# Interface edits in a minibinder against a CN hydrolase domain-containing protein

The target was a CN hydrolase domain-containing protein from Pseudomonadota.

Target sequence: MLDKLKVSVAVFEIRRYQKFQDFSAHVRTFVSDAKLAGSRVLLLPEFLPMGLLWTNSRAAEVTNETVSSFYREVLTPLYPEFIQTLSFLAEEYDIYIVGATYWHEENGAGYNSAFVFKPDGSFERQHKVHLTRGEKAIQTSASQTLNDVFEVDGVKCGIFVCYDVQFPELTRHFVSRGAEVIFVPALTEERGAWREWFSAHARALENQVYVCVSPLVGDLGIPQDYPVRCMGKAFVACPIDNRMSITDGTFAESELNEPGLLNIELDLVKLRLSREKGEVRHLRDRRPDFYSTLES

Starting binder sequence: MVKKLSDEEREELGERLGEPYEEIKNSPGAEERARRLYEEHRDLLLQAGREEGIEEEQVNSAKIILFLIRMVIFRARRRAERRRR

Here is the predicted structure of the unmutated complex.
């Protein structure tokens, strides 16, 4: 059982790419830096390659009414190259690349999908479960499934996307499956960033789990009449307990909107001691038999 | 809903593709040979791609073809390893 897990949590900046290879080079610098820091996992944000929308000459003409079809025109054709690129990077650098969501259409339905790209060249996909109003407006479909935990050198981890962290049910599910770490790729404006902050801290507190959040930051400039603008910090929330040595539940955080990596080492021994011998033992003190009576 | 290959179909495909893939990936003439290998196993490779959201019209370069082949091979090897454990 691993005692510590090194993680890089990205603040990834939007760039207006002229070609796919500009995106590939940009994300490679983050993967390379994570490897140099000794990290086993790189968490990348929601809508990671959103700047690929600028590879189409009509990007500057896109409006709120045309943005749904524009996403389909530009992002769907590039999807295979995206997954090939990230899968290759994870294998090349011997690192897990997680989050890194991509919007595309498959089988007539649009999905915002998170990934776990593994060092062995394999990967897993998780479609976003809870959709924002903006995602519904572009006809994104909600996932009908939630993946089980995945393992990083024996450490059980969960993943879901941005808004999903604001619903306690998914984190509880992963923790019931043995998760010790939750990864959350995110894209939010200012109020959304606060909702993610408080929700991630609540999830970490009530489930005695680490929650890592990676934001996309910057200004896309699309659609022209209501441009995507996003902001935030990379951060890691944790339980509040003497065993964690952290009073306010913030394990680590970056500066606001500063592109780069928050490099951290999760202390899994302290987490397990907090669960077993902490000041409060939320997981041990649950009453699921009682909870089931409340739904009848 | 995208239909999935059976575990048996995945393993058989992975076994058939392993040696040809190794020969191709390090060869200067890889593009033409990758396309031939793709056409020989087209229906099964396209089905594997659809399971991950890759449609037939998106399989438009040797790079993507080799990625599909690699994906199938590595998944078959991983399934075989899990059964032995």
């Amino acid at each position: 059982m691993l005692d510590k897990l090194k993680v890089s949590v990205a603040v990834f900046e939007i760039r207006r790419y002229q070609k796919f290879q500009d995106f590939s080079a940009h994300v490679r610098t983050f993967v390379s830096d994570a490897k140099l820091a000794g990290s086993r996992v790189l968490l990348l944000p929601e809508f990671l390659p959103m700047g690929l929308l600028w590879t189409n000459s009509r990007a500057a003409e896109v409006t709120n009414e045309t943005v749904s079809s524009f996403y389909r025109e530009v992002l769907t054709p590039l999807y295979p190259e995206f997954i090939q690129t990230l899968s290759f990077l994870a294998e090349e650098y011997d690192i897990y690349i997680v989050g890194a969501t991509y919007w595309h259409e498959e089988n007539g339905a649009g999905y915002n999908s998170a990934f776990v790209f593994k060092p062995d060249g394999s990967f897993e996909r998780q479609h976003k479960v809870h959709l924002t109003r903006g995602e519904k407006a572009i006809q994104t479909s909600a996932s009908q499934t939630l993946n089980d935990v995945f393992e990083v050198d024996g450490v059980k981890c969960g993943i879901f996307v941005c808004y999903d962290v604001q619903f306690p049910e998914l984190t509880r599910h992963f923790v019931s499956r043995g998760a010790e770490v939750i990864f959350v790729p995110a894209l939010t404006e200012e109020r959304g960033a606060w909702r993610e902050w408080f929700s991630a801290h609540a999830r970490a507190l009530e489930n005695q789990v680490y929650v890592c959040v990676s934001p996309l930051v910057g200004d896309l400039g699309i659609p022209q009449d209501y441009p995507v603008r996003c902001m935030g910090k990379a951060f890691v929330a944790c339980p509040i307990d003497n065993r964690m040595s952290i009073t306010d539940g913030t394990f680590a955080e970056s500066e606001l909107n500063e592109p780069g990596l928050l490099n951290i080492e999760l202390d899994l021994v302290k987490l397990r001691l907090s669960r077993e011998k902490g000041e409060v033992r939320h997981l041990r003190d649950r009453r699921p038999d009682f909870y089931s009576t409340l739904e009848s | 809903m995208v239909k999935k290959l059976s575990d048996e179909e995945r393993e058989e495909l992975g076994e058939r593709l392993g040696e040809p893939y190794e020969e191709i990936k390090n060869s200067p003439g890889a593009e033409e040979r990758a396309r031939r290998l793709y056409e020989e196993h087209r229906d099964l490779l396209l089905q594997a791609g659809r399971e991950e959201g890759i449609e037939e019209e998106q399989v438009n370069s040797a790079k993507i073809i080799l990625f599909l082949i690699r994906m199938v091979i590595f998944r078959a090897r991983r399934r075989a390893e899990r059964r032995r454990r």

All structures and binding outcomes described here were computed rather than measured.

## 1. Gly53 to Val and Arg70 to Asn

Owing to the binder edits Gly53 to Val and Arg70 to Asn, the predicted complex weakened greatly, and the starting sequence remained the working design. Loop residue Gly53 had grazed target Tyr79, His104, Glu106 and Arg125. Arg70, in helix 3, had hydrogen-bonded to target Ser87, rested against Phe88 and formed a salt bridge with Glu91. The mutant could not be placed reliably, and either a crowded loop or the lost charge pair might have been responsible.

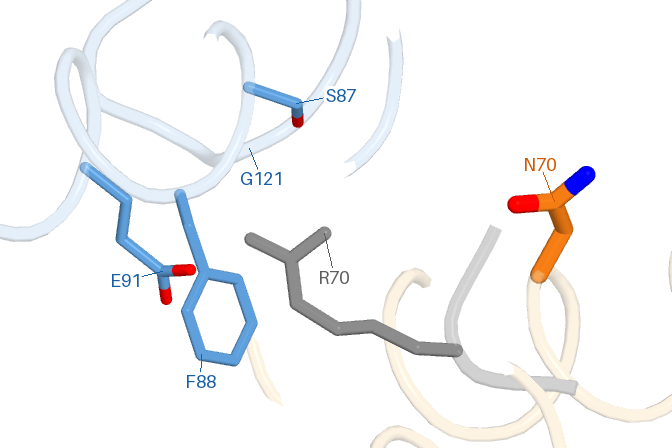
Arg70 to Asn, overlaid on the earlier pose, with the old side chain gray, the new one orange and target Ser87, Phe88 and Glu91 blue. Each close-up shows one of several predicted models, with close polar atoms joined by dashes; the text goes by what most predictions agree on, which may be fewer bonds.

## 2. Glu52 to Leu and Phe67 to His

Glu52 to Leu with Phe67 to His amounted to a predicted setback. Glu52, in helix 2, had paired with target Arg125, while Phe67, in helix 3, had covered target Ile83, Gln84 and Ser87. No dependable binding mode emerged. Leucine cannot form a salt bridge, and the smaller, more polar histidine may have covered the target helix poorly.

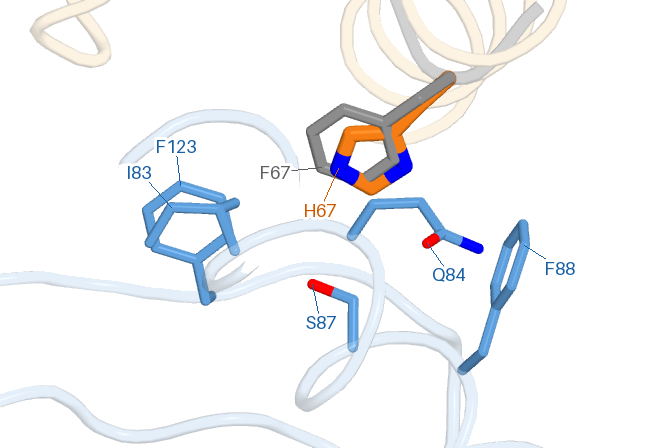
Phe67 to His beside target Ile83, Gln84 and Ser87.

## 3. Lys63 to Asn

Lys63 to Asn strongly destabilized the modelled complex. This helix 3 lysine had formed a salt bridge with target Glu81 and lain against Gln84. The mutant's position was uncertain, plausibly because a short, neutral amide supplied neither the reach nor the charge.

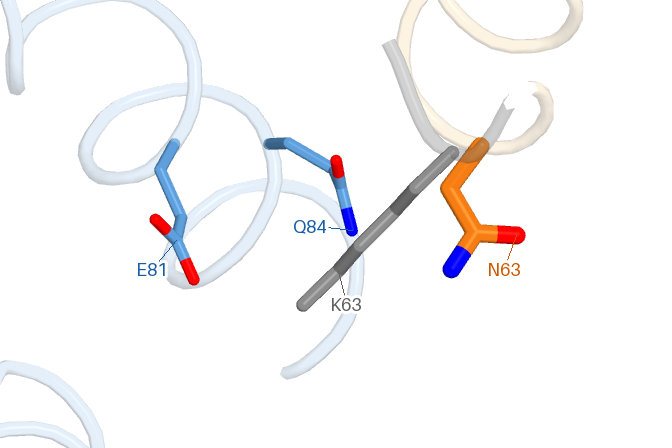
Lys63 to Asn near target Glu81 and Gln84.

## 4. Gly53 to Lys and Ile64 to Glu

With Gly53 to Lys and Ile64 to Glu, the binder was predicted to bind far less tightly. Ile64, in helix 3, had made a nonpolar contact with target Pro80. A charge there, or bulk in place of the glycine, could explain why no convincing arrangement was found.

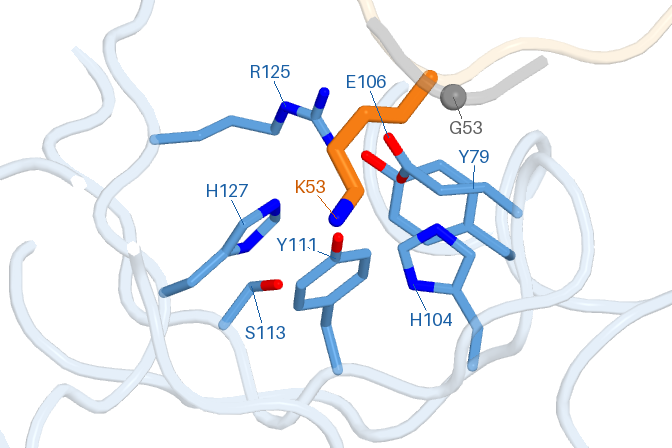
Gly53 to Lys, overlaid on the earlier pose, among target Tyr79, His104, Glu106 and Arg125.

## 5. Glu52 to Phe

After Glu52 to Phe, the predicted complex stayed about as stable as before, and the edit was not retained. Phenylalanine kept the backbone hydrogen bond to target Tyr79 and the contact with Phe123, but lost the salt bridge and backbone bond to Arg125. That charge pair therefore seemed replaceable, at least by an aromatic ring.

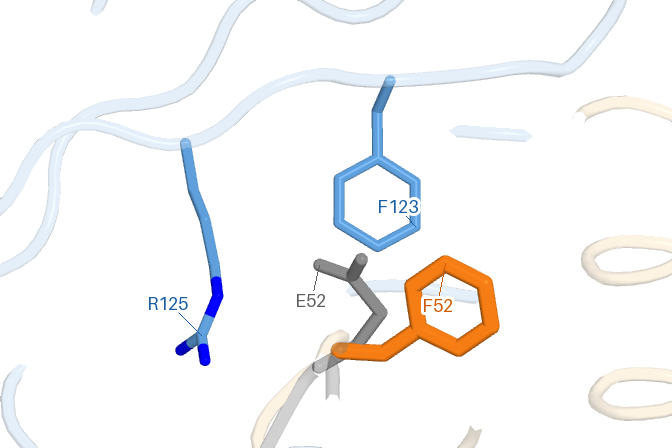
Glu52 to Phe beside target Phe123 and Arg125.

## 6. Gln58 to Ile and Phe67 to Tyr

Gln58 to Ile with Phe67 to Tyr was a large computed setback. Loop residue Gln58 had touched target Pro80 and hydrogen-bonded to the Thr76 backbone, a bond that an isoleucine side chain cannot make. Tyrosine added a hydroxyl to the ring that had covered target Ile83. Without a trustworthy model, the cause remained unresolved.

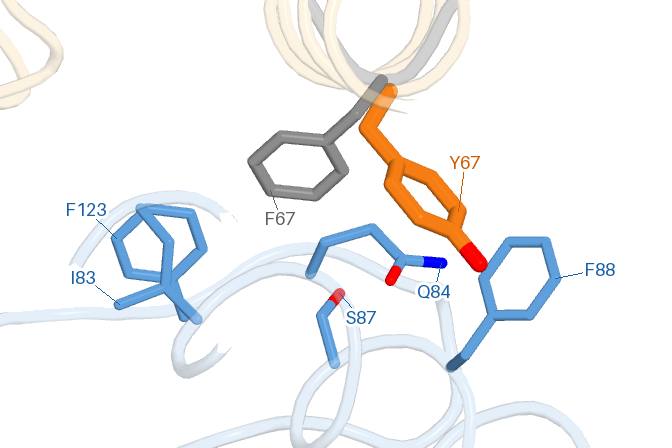
Phe67 to Tyr, overlaid on the earlier pose, near target Ile83, Gln84 and Ser87.

## 7. Arg70 to Trp

Arg70 to Trp destabilized the predicted complex, leaving no well-defined binding mode. Tryptophan offers a broad surface but no charge, which suggested that arginine's polar interactions with target Glu91 and Ser87, or its flexibility, mattered.

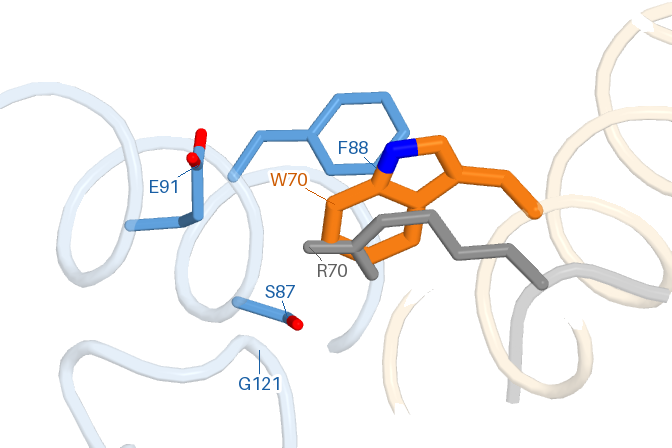
Arg70 to Trp beside target Ser87, Phe88 and Glu91.

## 8. Leu44 to Lys and Phe74 to Ala

With Leu44 to Lys and Phe74 to Ala, the binder was expected to bind more tightly, and both edits entered the working design. Position 44, in helix 2, made no lasting target contact in either form. In helix 3, Phe74 had touched target Gly121, whereas alanine met both Gly121 and Ser122.

Binder Arg70 gained a hydrogen bond to the target Asp120 backbone and left Phe88, while binder Glu55 lost its bond to the target Asn107 backbone. A small residue may have let the helix settle against the target strand, although neither edit was tested alone.

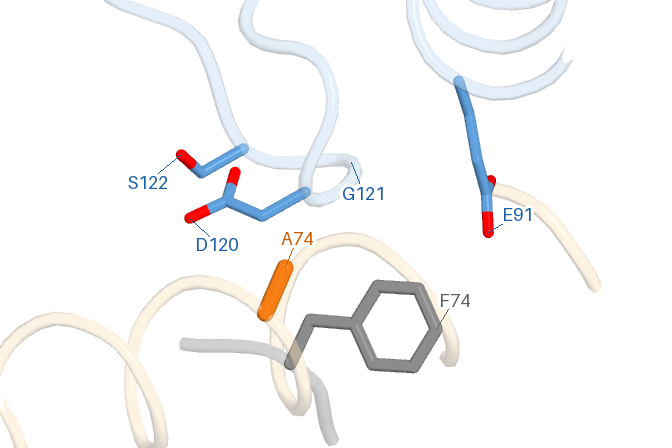
Phe74 to Ala near target Asp120, Gly121 and Ser122.

## 9. Glu52 to Phe and Ala74 to Arg

Owing to Glu52 to Phe and Ala74 to Arg, the modelled complex weakened. Phe52 again lost the links to target Arg125. Arg74 paired with target Glu91 and bonded to the Asp120 backbone, but binder Arg70, Arg75 and Arg78 lost contacts with target Asp120, Phe123 and Lys118, respectively. Since Phe52 had been neutral in the starting design, Arg74 was the likelier cause.

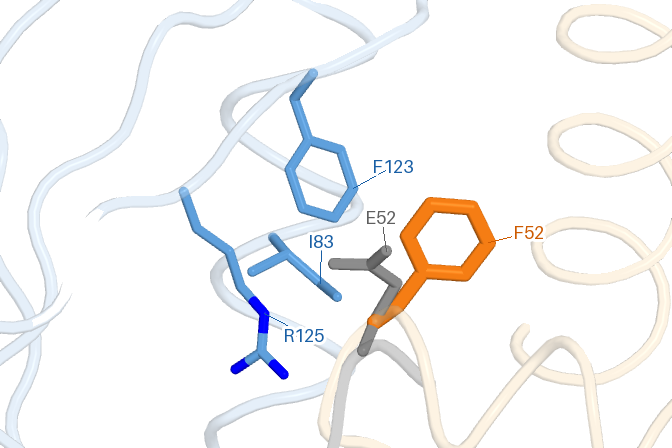
Glu52 to Phe beside target Ile83, Phe123 and Arg125.

## 10. Gly53 to Glu

Gly53 to Glu was a major predicted setback. Glycine's faint contacts, including one with target Glu106, gave way to an undefined binding mode. Charge repulsion was possible, but the valine and lysine mutants had also fared badly, so limited space or a need for glycine's backbone flexibility offered a broader explanation.

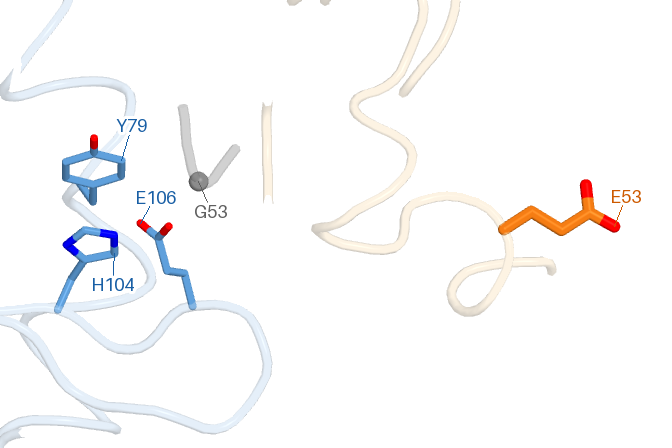
Gly53 to Glu, overlaid on the earlier pose, near target Tyr79, His104 and Glu106.

## 11. Gly53 to His and Lys63 to Ser

Gly53 to His with Lys63 to Ser severely destabilized the computed complex. In the working design Lys63 had lain against target Gln84, though without the Glu81 salt bridge. The mutant had no reliable placement, consistent with a crowded loop, lost reach at position 63, or both.

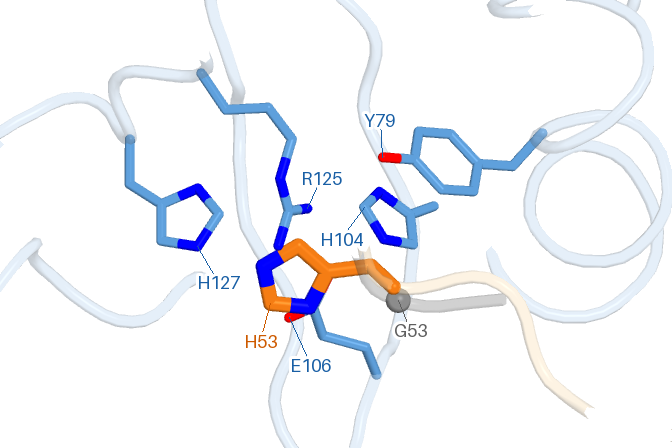
Gly53 to His, overlaid on the earlier pose, among target Tyr79, His104, Glu106 and Arg125.

## 12. Ile64 to Tyr and Arg70 to His

With Ile64 to Tyr and Arg70 to His, predicted binding was far weaker, and the binder's orientation was unclear. Tyrosine may have been too bulky against target Pro80. Histidine, shorter and mostly neutral, was unlikely to preserve arginine's links to target Glu91 and Asp120.

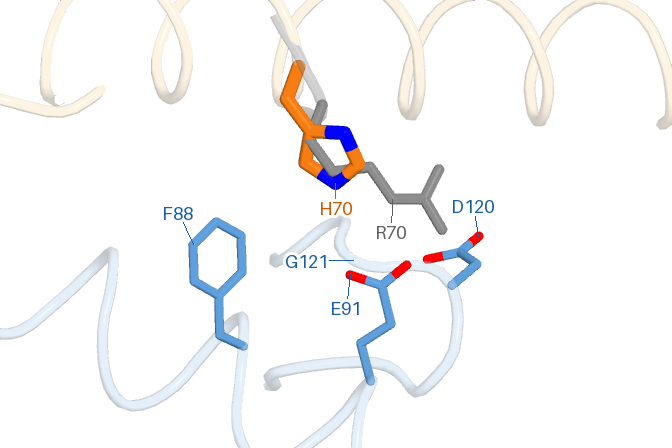
Arg70 to His near target Phe88, Glu91 and Asp120.

## 13. Arg75 to Lys

Owing to Arg75 to Lys, the predicted complex strengthened, and the edit was kept. This helix 3 position exchanged a hydrogen bond to the target Phe123 backbone for packing against Ser122. Binder Lys63 regained its salt bridge with target Glu81, while binder Phe67 lost contact with target Ser87. The benefit may thus have come from a small repositioning of the helix.

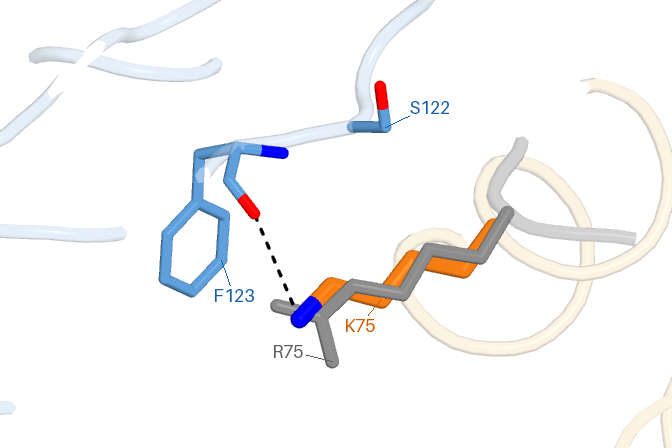
Arg75 to Lys beside target Ser122 and Phe123.

## 14. Gly14 to Ala and Lys75 to Glu

Gly14 to Ala with Lys75 to Glu was a computed improvement, and both were carried forward. Glu75 only brushed target Ser122, and position 14, in helix 1, had no persistent target contact. Binder Arg70 returned to target Phe88, while binder Arg78 lost interactions with target Lys118, Asp120 and Ser122. These contacts did not readily explain the gain. Alanine, which favors helices more than glycine does, may have steadied the fold.

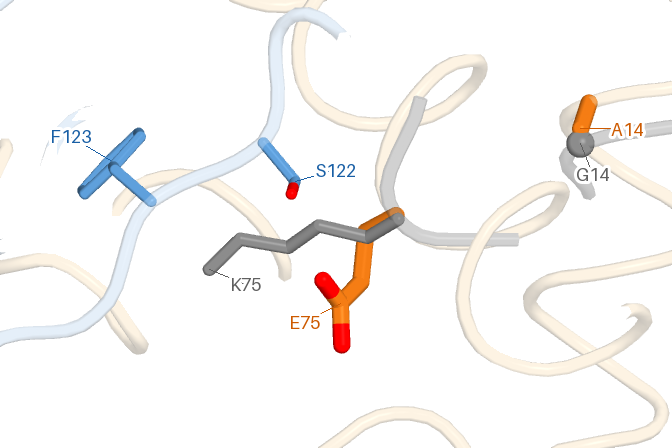
Lys75 to Glu and Gly14 to Ala, shown with target Ser122 and Phe123.

## 15. Gly18 to Ala and Glu55 to Ser

Gly18 to Ala with Glu55 to Ser stabilized the modelled complex, and both joined the working design. The hydrogen bond from loop residue Glu55 to the target Asn107 backbone, which had reappeared, was lost, and neither new residue steadily touched the target. A firmer helix 1 was again possible, but the contacts offered no explanation.

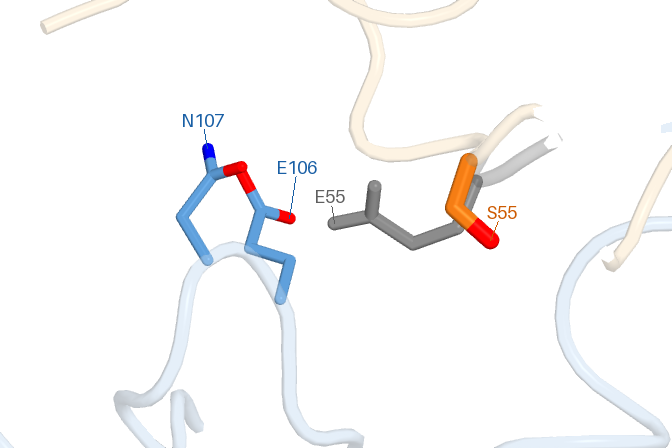
Glu55 to Ser near target Glu106 and Asn107.

## 16. Ala18 to Arg and Ala74 to Arg

With Ala18 to Arg and Ala74 to Arg, the binder was predicted to bind less tightly. Position 18 still made no lasting contact. Arg74 gained a salt bridge with target Glu91 but left Ser122. Binder Phe67 lost contact with target Phe123, and binder Arg70 lost its bond to the target Ser87 backbone, again suggesting that bulk at position 74 disturbed its neighbors.

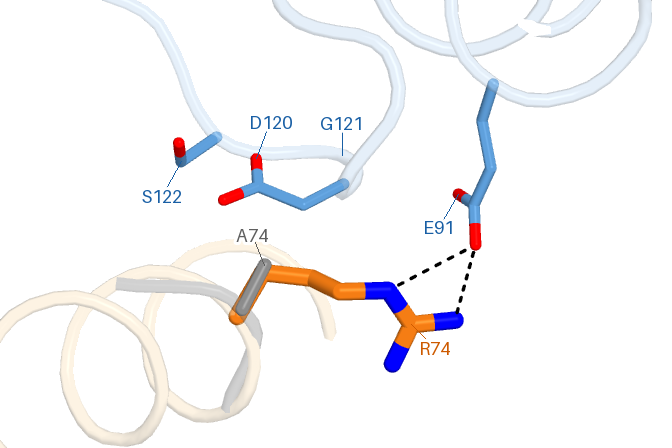
Ala74 to Arg beside target Glu91, Gly121 and Ser122.

## 17. Met71 to Val and Ala74 to Tyr

Owing to Met71 to Val and Ala74 to Tyr, the predicted complex weakened sharply. Met71, in helix 3, had rested on target Phe123, which the shorter valine scarcely reached. Tyr74 hydrogen-bonded to target Glu91 and touched Asp120 and Gly121. However, binder Glu52 and Arg70 lost backbone hydrogen bonds with target Arg125 and Ser87, respectively. Lost nonpolar packing, added bulk or both probably outweighed the new contacts.

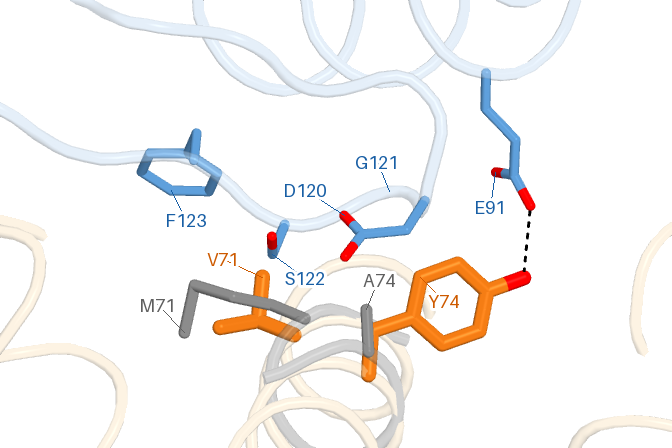
Ala74 to Tyr and Met71 to Val near target Glu91, Asp120, Gly121 and Phe123.

## Final design and target preferences

Mutant 15 was the best design, with far better predicted binding than the start and a confidently modelled interface. It carried Ala14, Ala18, Lys44, Ser55, Ala74 and Glu75.

Final binder sequence: MVKKLSDEEREELAERLAEPYEEIKNSPGAEERARRLYEEHRDKLLQAGREEGISEEQVNSAKIILFLIRMVIAEARRRAERRRR

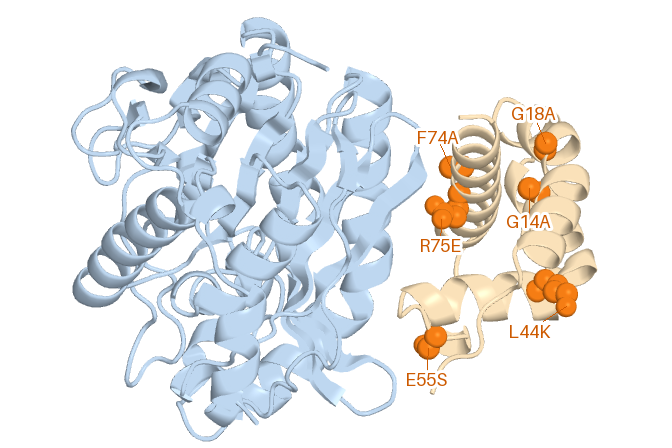
The final complex, with the target pale blue, the binder pale orange and side chains differing from the start as orange spheres.

The predictions favored long, positive side chains at binder positions 63 and 70, facing target Glu81 and Glu91. Alongside them, nonpolar Ile64, Phe67 and Met71 covered target Pro80, Ile83 and Phe123, and binder Gln58 bonded to the target Thr76 backbone, although these four were edited only in pairs. Binder Glu51 and Ile54 contacted the target but were never varied, and position 52 accepted glutamate or phenylalanine.

The favored designs also had glycine at 53, alanine at 74, lysine or glutamate rather than arginine at 75 and, more tentatively, alanines at 14 and 18. The predictions argued against adding a side chain at 53, removing the long cationic residues at 63 and 70, or enlarging 74, even when the larger residue made new polar contacts.